The target is a YlbF family regulator from Verrucomicrobiota. Its site is a mostly helical surface, with hydrophobic side chains bordered by charged and polar ones.

Target sequence: MSLIIGVDDEEMPKVDLGEKIRELCEALADDDNVIAARRRVERFLSDSDATASYAKLVEKSEALQRQEMSGTPITEEDAKAFEDLRRNTLTEPAVQSFMEARGMLQEIESFIMAYVSRTLELGRVPSEKELTSGSGGGGGGGCGEGCGCH

Starting design, a 92-residue minibinder: KFFREIAVDLALDFLSFAFKYFPRNPKGEKVIRYFLKILVEFAKEYSSDDDDIKRLDDLLKKFEEAYQNKDDDKAFEAAEKLLDLIKRIIRR

Co-folded model of the target and the binder:
Amino acid sequence: MSLIIGVDDEEMPKVDLGEKIRELCEALADDDNVIAARRRVERFLSDSDATASYAKLVEKSEALQRQEMSGTPITEEDAKAFEDLRRNTLTEPAVQSFMEARGMLQEIESFIMAYVSRTLELGRVPSEKELTSGSGGGGGGGCGEGCGCH
Amino acid sequence: KFFREIAVDLALDFLSFAFKYFPRNPKGEKVIRYFLKILVEFAKEYSSDDDDIKRLDDLLKKFEEAYQNKDDDKAFEAAEKLLDLIKRIIRR
């Protein structure tokens, strides 16, 4: 019915944010990349061998820490073996697939949150350039180039 | 030192991600339980505060009871509180 009340469309700053947010979430749920990433994470969570491999790296790191605290020195051989274990574990296809899928989901959310954060900061929708020039993902403190303030 | 940081980063990165995106996934709860137990032991070794250690044990007990009773909401709540406490202790 905007036909006779077209002015209402312009005077209504109350766009239904809830509806727009729901539409965004529907697009996320239907996005092929999101769907694939979620499936890869679920596959990892169900893969007892892959999750055990990831957990073994954590446990070995903990065990070496305890050894060091108990006064038994870590030999260079032990450190080398641990670094080999770390590399081998993190390059296992199932672990890599999980880490890549995790990164994709995190990047998608960060991208959306960057738009939200910059919009609230600027009071208008940022351009793509304004998203990347800020770079800090919510870190609006704005170092000049070369400064790692965020 | 070096090994501690690796174990903490790997476990915390996994848990923070899992709680955020897959909070009540039944298969994920087994992995979450495993990592929480590892991190509780790490946190106990870092804390000299008996109150922190008691809180860790109490929260872990609540998590284990909820997990065994298949009460996903209580298990998630306990796990989230446990993770927050672990982060506070380890990052101090």
């Amino acid at each position: 019915m905007s036909l006779i009340i077209g002015v209402d469309d312009e005077e209504m700053p109350k766009v239904d944010l809830g509806e727009k947010i729901r539409e965004l979430c529907e697009a996320l749920a239907d996005d092929d990349n999101v769907i694939a990433a979620r499936r890869r994470v679920e596959r990892f969570l169900s893969d007892s061998d892959a999750t055990a491999s990831y957990a073994k790296l954590v446990e070995k790191s903990e065990a070496l820490q305890r050894q060091e605290m108990s006064g038994t020195p870590i030999t260079e051989e032990d450190a080398k073996a641990f670094e080999d274990l770390r590399r081998n574990t993190l390059t296992e296809p199932a672990v890599q697939s999980f880490m890549e899928a995790r990164g994709m989901l995190q990047e998608i959310e960060s991208f959306i949150m960057a738009y939200v954060s910059r919009t609230l900061e600027l009071g208008r929708v940022p351009s793509e350039k304004e998203l990347t020039s800020g770079s800090g993902g919510g870190g609006g403190g704005g170092c000049g180039e070369g400064c790692g303030c965020h | 030192k070096f090994f501690r940081e690796i174990a903490v980063d790997l476990a915390l990165d996994f848990l923070s991600f899992a709680f955020k995106y897959f909070p009540r996934n039944p298969k994920g709860e087994k992995v979450i339980r495993y990592f929480l137990k590892i991190l509780v032991e790490f946190a106990k070794e870092y804390s000299s505060d008996d109150d922190d250690i008691k809180r860790l044990d109490d929260l872990l007990k609540k998590f284990e009871e909820a997990y065994q009773n298949k009460d996903d909401d209580k298990a998630f709540e306990a796990a989230e509180k446990l993770l927050d406490l672990i982060k506070r202790i380890i990052r101090r």

The binder's first helix runs from target Phe82, past Tyr54, to Glu109, while its second lies against target Ala55, Val58 and Glu62. All structures are computed, and every change in binding is a prediction of how well a mutant fits the target, not a measurement.

Predicted binding after F3D is about the same. In the first helix, binder Phe3 rests against target Ser61, Leu64, Gln65, Ile74 and Phe82, whereas aspartate finds no lasting partner. Neighbouring binder Phe2 takes over target Leu64, Gln65 and Ile74, which may cover the loss. The starting design remains the incumbent, the best so far.

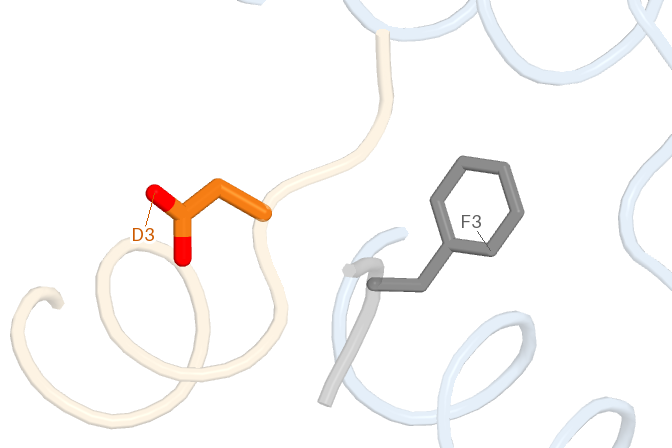
F3D, with the old binder laid onto the new pose, the old side chain gray and the new orange; target residues, blue in other close-ups, are too distant to draw. The close-ups each come from a single predicted structure, whose polar contacts are dashed; the discussion ignores those that don't recur across predictions.

Carrying A7N, D13E and F14V, the binder is predicted to bind far worse than the incumbent. Before these first-helix substitutions, Ala7 meets target Ser61, Asp13 grazes target Arg102, and Phe14 nestles among target Phe44, Leu45, Tyr54 and Phe98. The mutant cannot be placed reliably. Loss of the ring is a plausible cause, though the three effects cannot be separated.

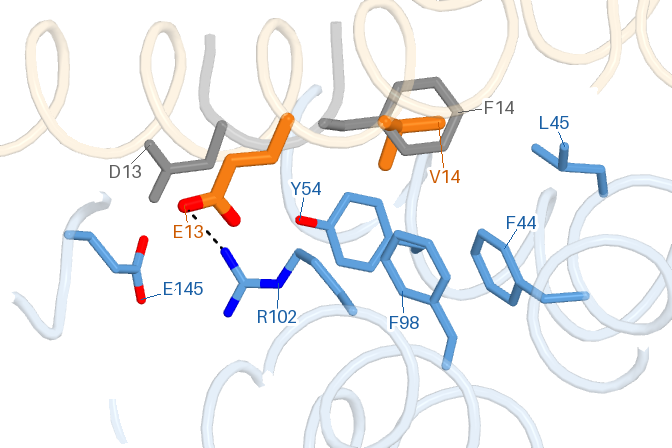
F14V and D13E, with target Phe44, Leu45, Tyr54, Phe98 and Arg102.

With F3D and F22E, the modelled association with the target seems to deteriorate sharply, and no dependable bound arrangement emerges. Binder Phe22, ending the first helix, normally lies against target Arg38, Val41, Glu42, Leu45 and Leu105. Since F3D alone is tolerated, suspicion falls on F22E or the pairing: glutamate would bring charge to a largely hydrophobic patch beside target Glu42.

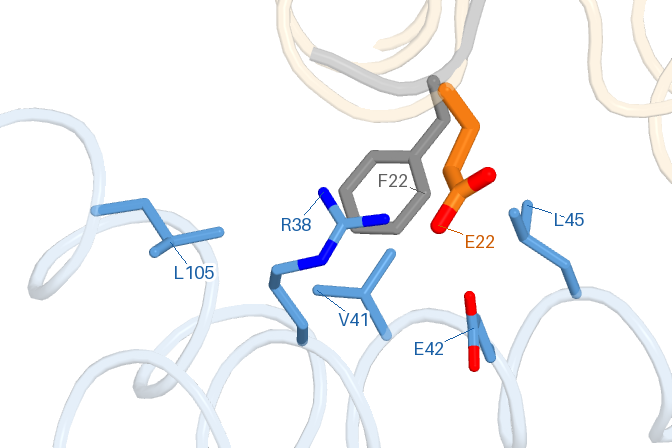
F22E laid onto the earlier design's pose, with target Arg38, Val41, Glu42, Leu45 and Leu105.

Computed binding after F35N is far weaker. Binder Phe35 reaches from the second helix to target Tyr54, Ala55 and Val58; with asparagine there, the binder's placement becomes uncertain. A small polar amide probably cannot replace the ring on this nonpolar surface.

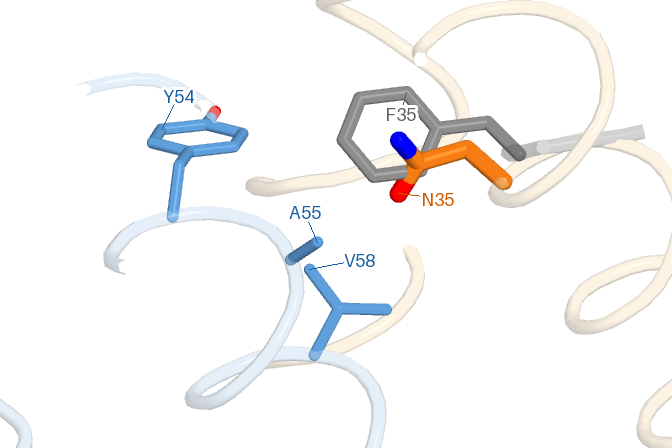
F35N, with target Tyr54, Ala55 and Val58.

Carrying R4T, the binder is expected to bind much like the incumbent. Early in the first helix, Arg4 leans on target Gln65, and threonine hydrogen-bonds to it instead. Binder Tyr21 also loses a backbone hydrogen bond with target Arg38, at no evident net cost.

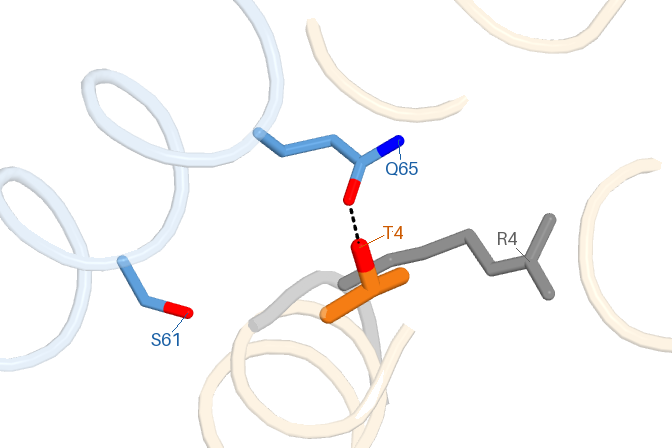
R4T, with target Ser61 and Gln65.

With F42W, the predicted association seems to hold. In the binder's second helix, Phe42 touches target Glu62 and Gln65, while tryptophan keeps only Glu62. A larger ring apparently offers little on this polar stretch.

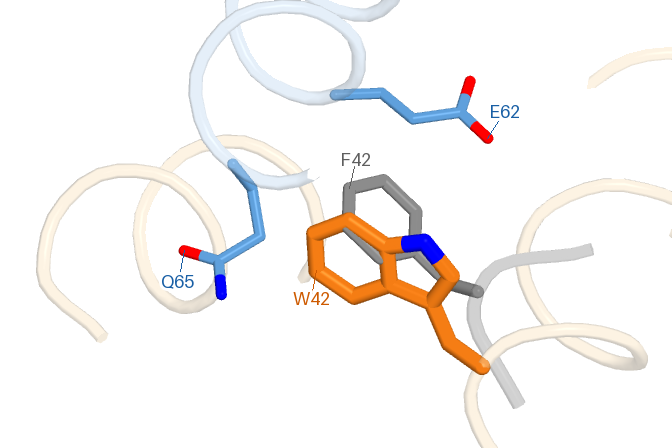
F42W, with target Glu62 and Gln65.

Modelled binding after L10E and F35Y is weaker. Binder Leu10, in the first helix, fits against target Tyr54, Leu57 and Val58. Glutamate trades that packing for a further hydrogen bond to target Tyr54 and a salt bridge to Arg102. Binder Tyr35 hydrogen-bonds to the target backbone at Thr51 and Ala55 but leaves Val58, and binder Phe3 loses target Ser61. The new polar bonds appear not to repay the lost hydrophobic contact.

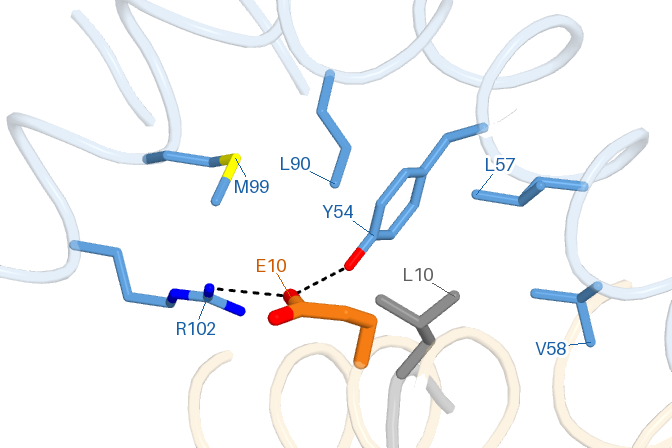
L10E, with target Tyr54, Leu57, Val58 and Arg102.

Carrying F22V and K27F, the binder is predicted to bind like the incumbent. Binder Val22 retains only target Leu45 from the old ring's patch. In the following loop, Phe27 keeps lysine's contact with target Ser46 and adds Leu45, while binder Tyr21 gains target Val41 and Leu105. These gains may offset the smaller side chain and more distant losses at target Ser61 and Arg86.

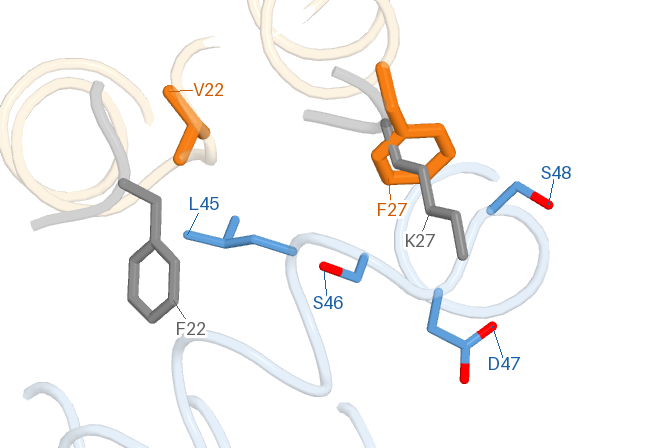
F22V and K27F, with the old binder laid onto the new pose, beside target Leu45, Ser46, Asp47 and Ser48.

With L10R, F35Y and E41D, the computed association seems to deteriorate. Binder Arg10 keeps target Tyr54, loses Leu57 and Val58, and approaches the like charge of target Arg86. Binder Tyr35 again exchanges target Val58 for backbone hydrogen bonds. Binder position 41, previously unengaged, now brushes target Glu62, and binder Lys27 leaves target Ser46. Charge at position 10 looks unfavorable, but both mutants that place it there also carry F35Y, so the cause stays open.

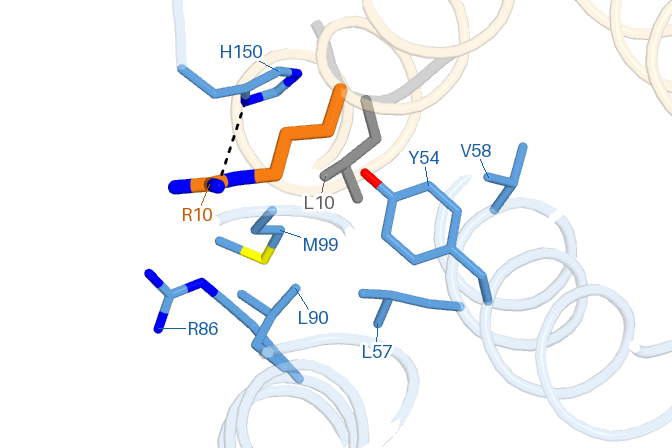
L10R, with target Tyr54, Leu57, Val58 and Arg86.

Predicted binding after F14M is weaker. Methionine still reaches target Phe44, Tyr54 and Phe98 but misses Leu45, and binder Phe22 slips off target Leu105. Hydrophobicity alone seems insufficient here; a flat, rigid ring probably fills the space better than a flexible chain.

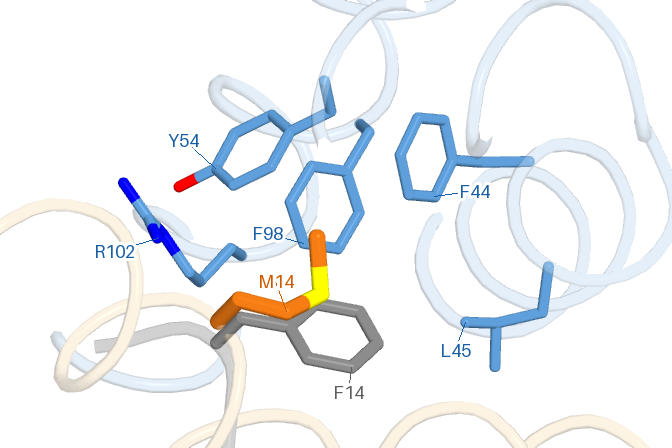
F14M, with target Phe44, Leu45, Tyr54 and Phe98.

Carrying D9E and K20R, the binder is expected to bind better than the incumbent. Both lie in the first helix, where neither acid at position 9 steadily engages the target. Binder Arg20 preserves lysine's salt bridge to target Glu109 and also lies against that residue. Its broad guanidinium group is a likely contributor, though K20R is not tested alone. This mutant becomes the incumbent.

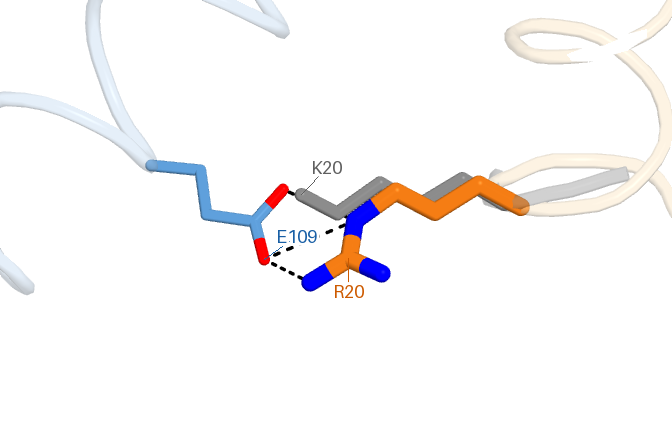
K20R, with target Glu109.

With F17V, the modelled association seems to improve. In the first helix, valine keeps the ring's contacts with target Val41, Phe98 and Arg102 but gives up Leu105 and Gln106. Binder Asp13 now forms a salt bridge with target Arg102, and binder Tyr21 replaces Phe22 on target Leu105. Meanwhile, binder Phe14 and Tyr21 lose target Phe98 and Gln106, respectively. The smaller side chain may let its neighbours settle more favorably. F17V is carried forward.

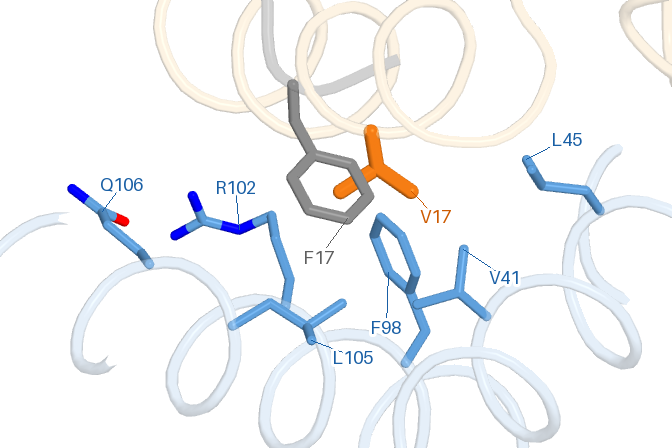
F17V, with target Val41, Phe98, Arg102, Leu105 and Gln106.

Computed binding after D13A, S47T and R91Y is about the same. Binder Ala13 loses the salt bridge to target Arg102 but stays against it and makes a backbone hydrogen bond, and binder Lys27 gains target Ser46. Binder loop position 47 has no steady contact either way, and fourth-helix position 91 loses a marginal one with target His150. The salt bridge thus seems dispensable, which weakens it as an explanation for F17V. The incumbent stays.

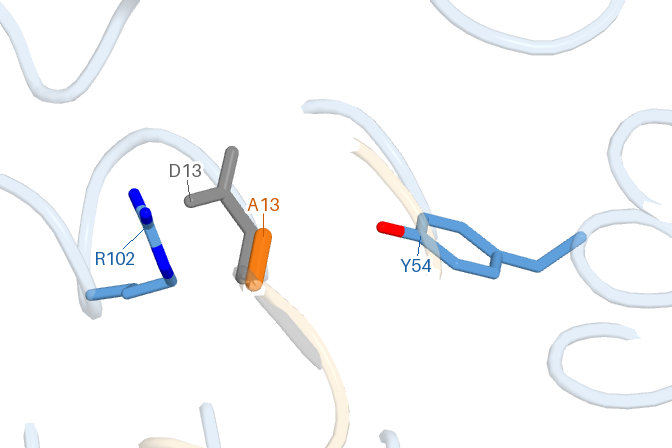
D13A, with target Tyr54 and Arg102.

Carrying F2R and I6Y, the binder is predicted to bind worse than the incumbent. At the start of the first helix, Phe2 only skims target Phe82 and Arg86, and arginine makes no stable contact. Binder Tyr6 meets those same target residues, as isoleucine does. These small differences do not explain the decline, and neither substitution is kept.

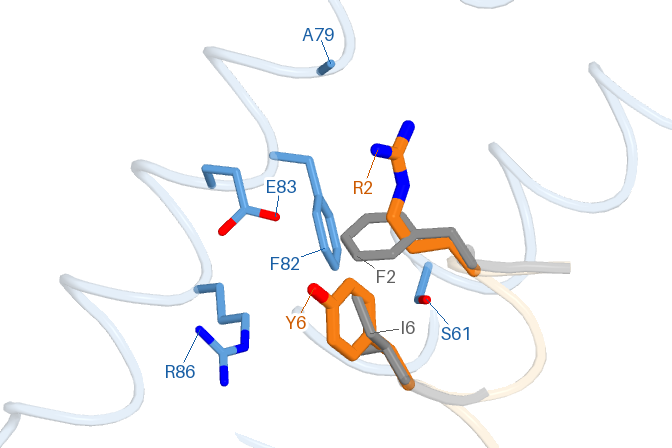
I6Y and F2R, with target Ser61, Ala79, Phe82, Glu83 and Arg86.

With K1S, E41R and E45Q, the predicted association seems to improve. At the binder's N-terminus, Ser1 hydrogen-bonds to target Glu68, which lysine hardly reaches. In the second helix, Arg41 replaces an unengaged glutamate, forming a salt bridge to target Glu62 and a hydrogen bond to Gln65, despite lying against positive target Arg66. Binder Gln45 exchanges glutamate's contact with target Met69 for a hydrogen bond to Gln65. A better polar match plausibly outweighs contacts lost by binder Arg4 and Tyr21, but no single substitution can be credited. All three are kept.

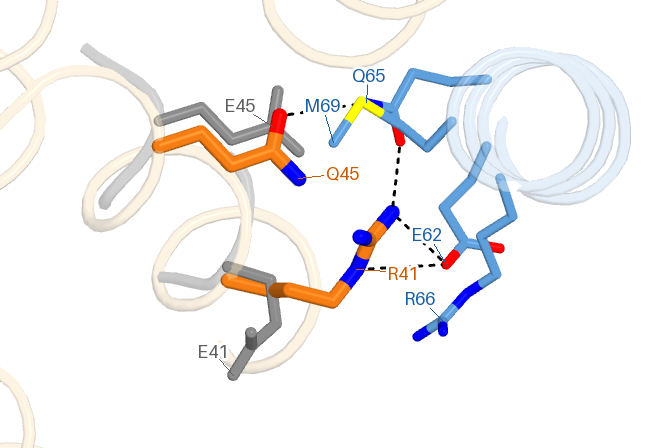
E41R and E45Q, with target Glu62, Gln65, Arg66 and Met69.

This last incumbent is the best design overall. It carries K1S, D9E, F17V, K20R, E41R and E45Q, and is predicted to bind far better than the start, with a confidently modelled interface.

Final sequence: SFFREIAVELALDFLSVAFRYFPRNPKGEKVIRYFLKILVRFAKQYSSDDDDIKRLDDLLKKFEEAYQNKDDDKAFEAAEKLLDLIKRIIRR

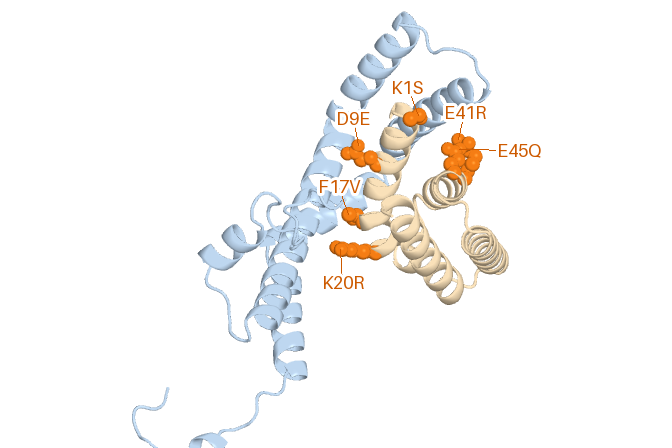
The final complex, with the target pale blue, the binder pale orange and side chains that differ from the start as orange spheres.

The predictions favor a hydrophobic centre, with binder Leu10, Phe14 and Phe35 gathered around target Tyr54. Single substitutions support phenylalanine at 14 and 35, while the case for leucine at 10 rests on combined ones. Bigger is not always better: binder position 17 prefers valine to phenylalanine, and tryptophan adds nothing at 42. Binder Phe3 and Phe22 each appear replaceable when a nearby aromatic residue takes over their surface.

Around that centre, the predictions favor complementary polar side chains, each seen only in combination: binder Arg20 facing target Glu109, and binder Arg41, Gln45 and Ser1 facing target Glu62, Gln65 and Glu68. They disfavor removing the ring at binder position 14 or 35 and, less certainly, charge at 10, glutamate at 22, tyrosine at 35, and the pairing of Arg2 with Tyr6.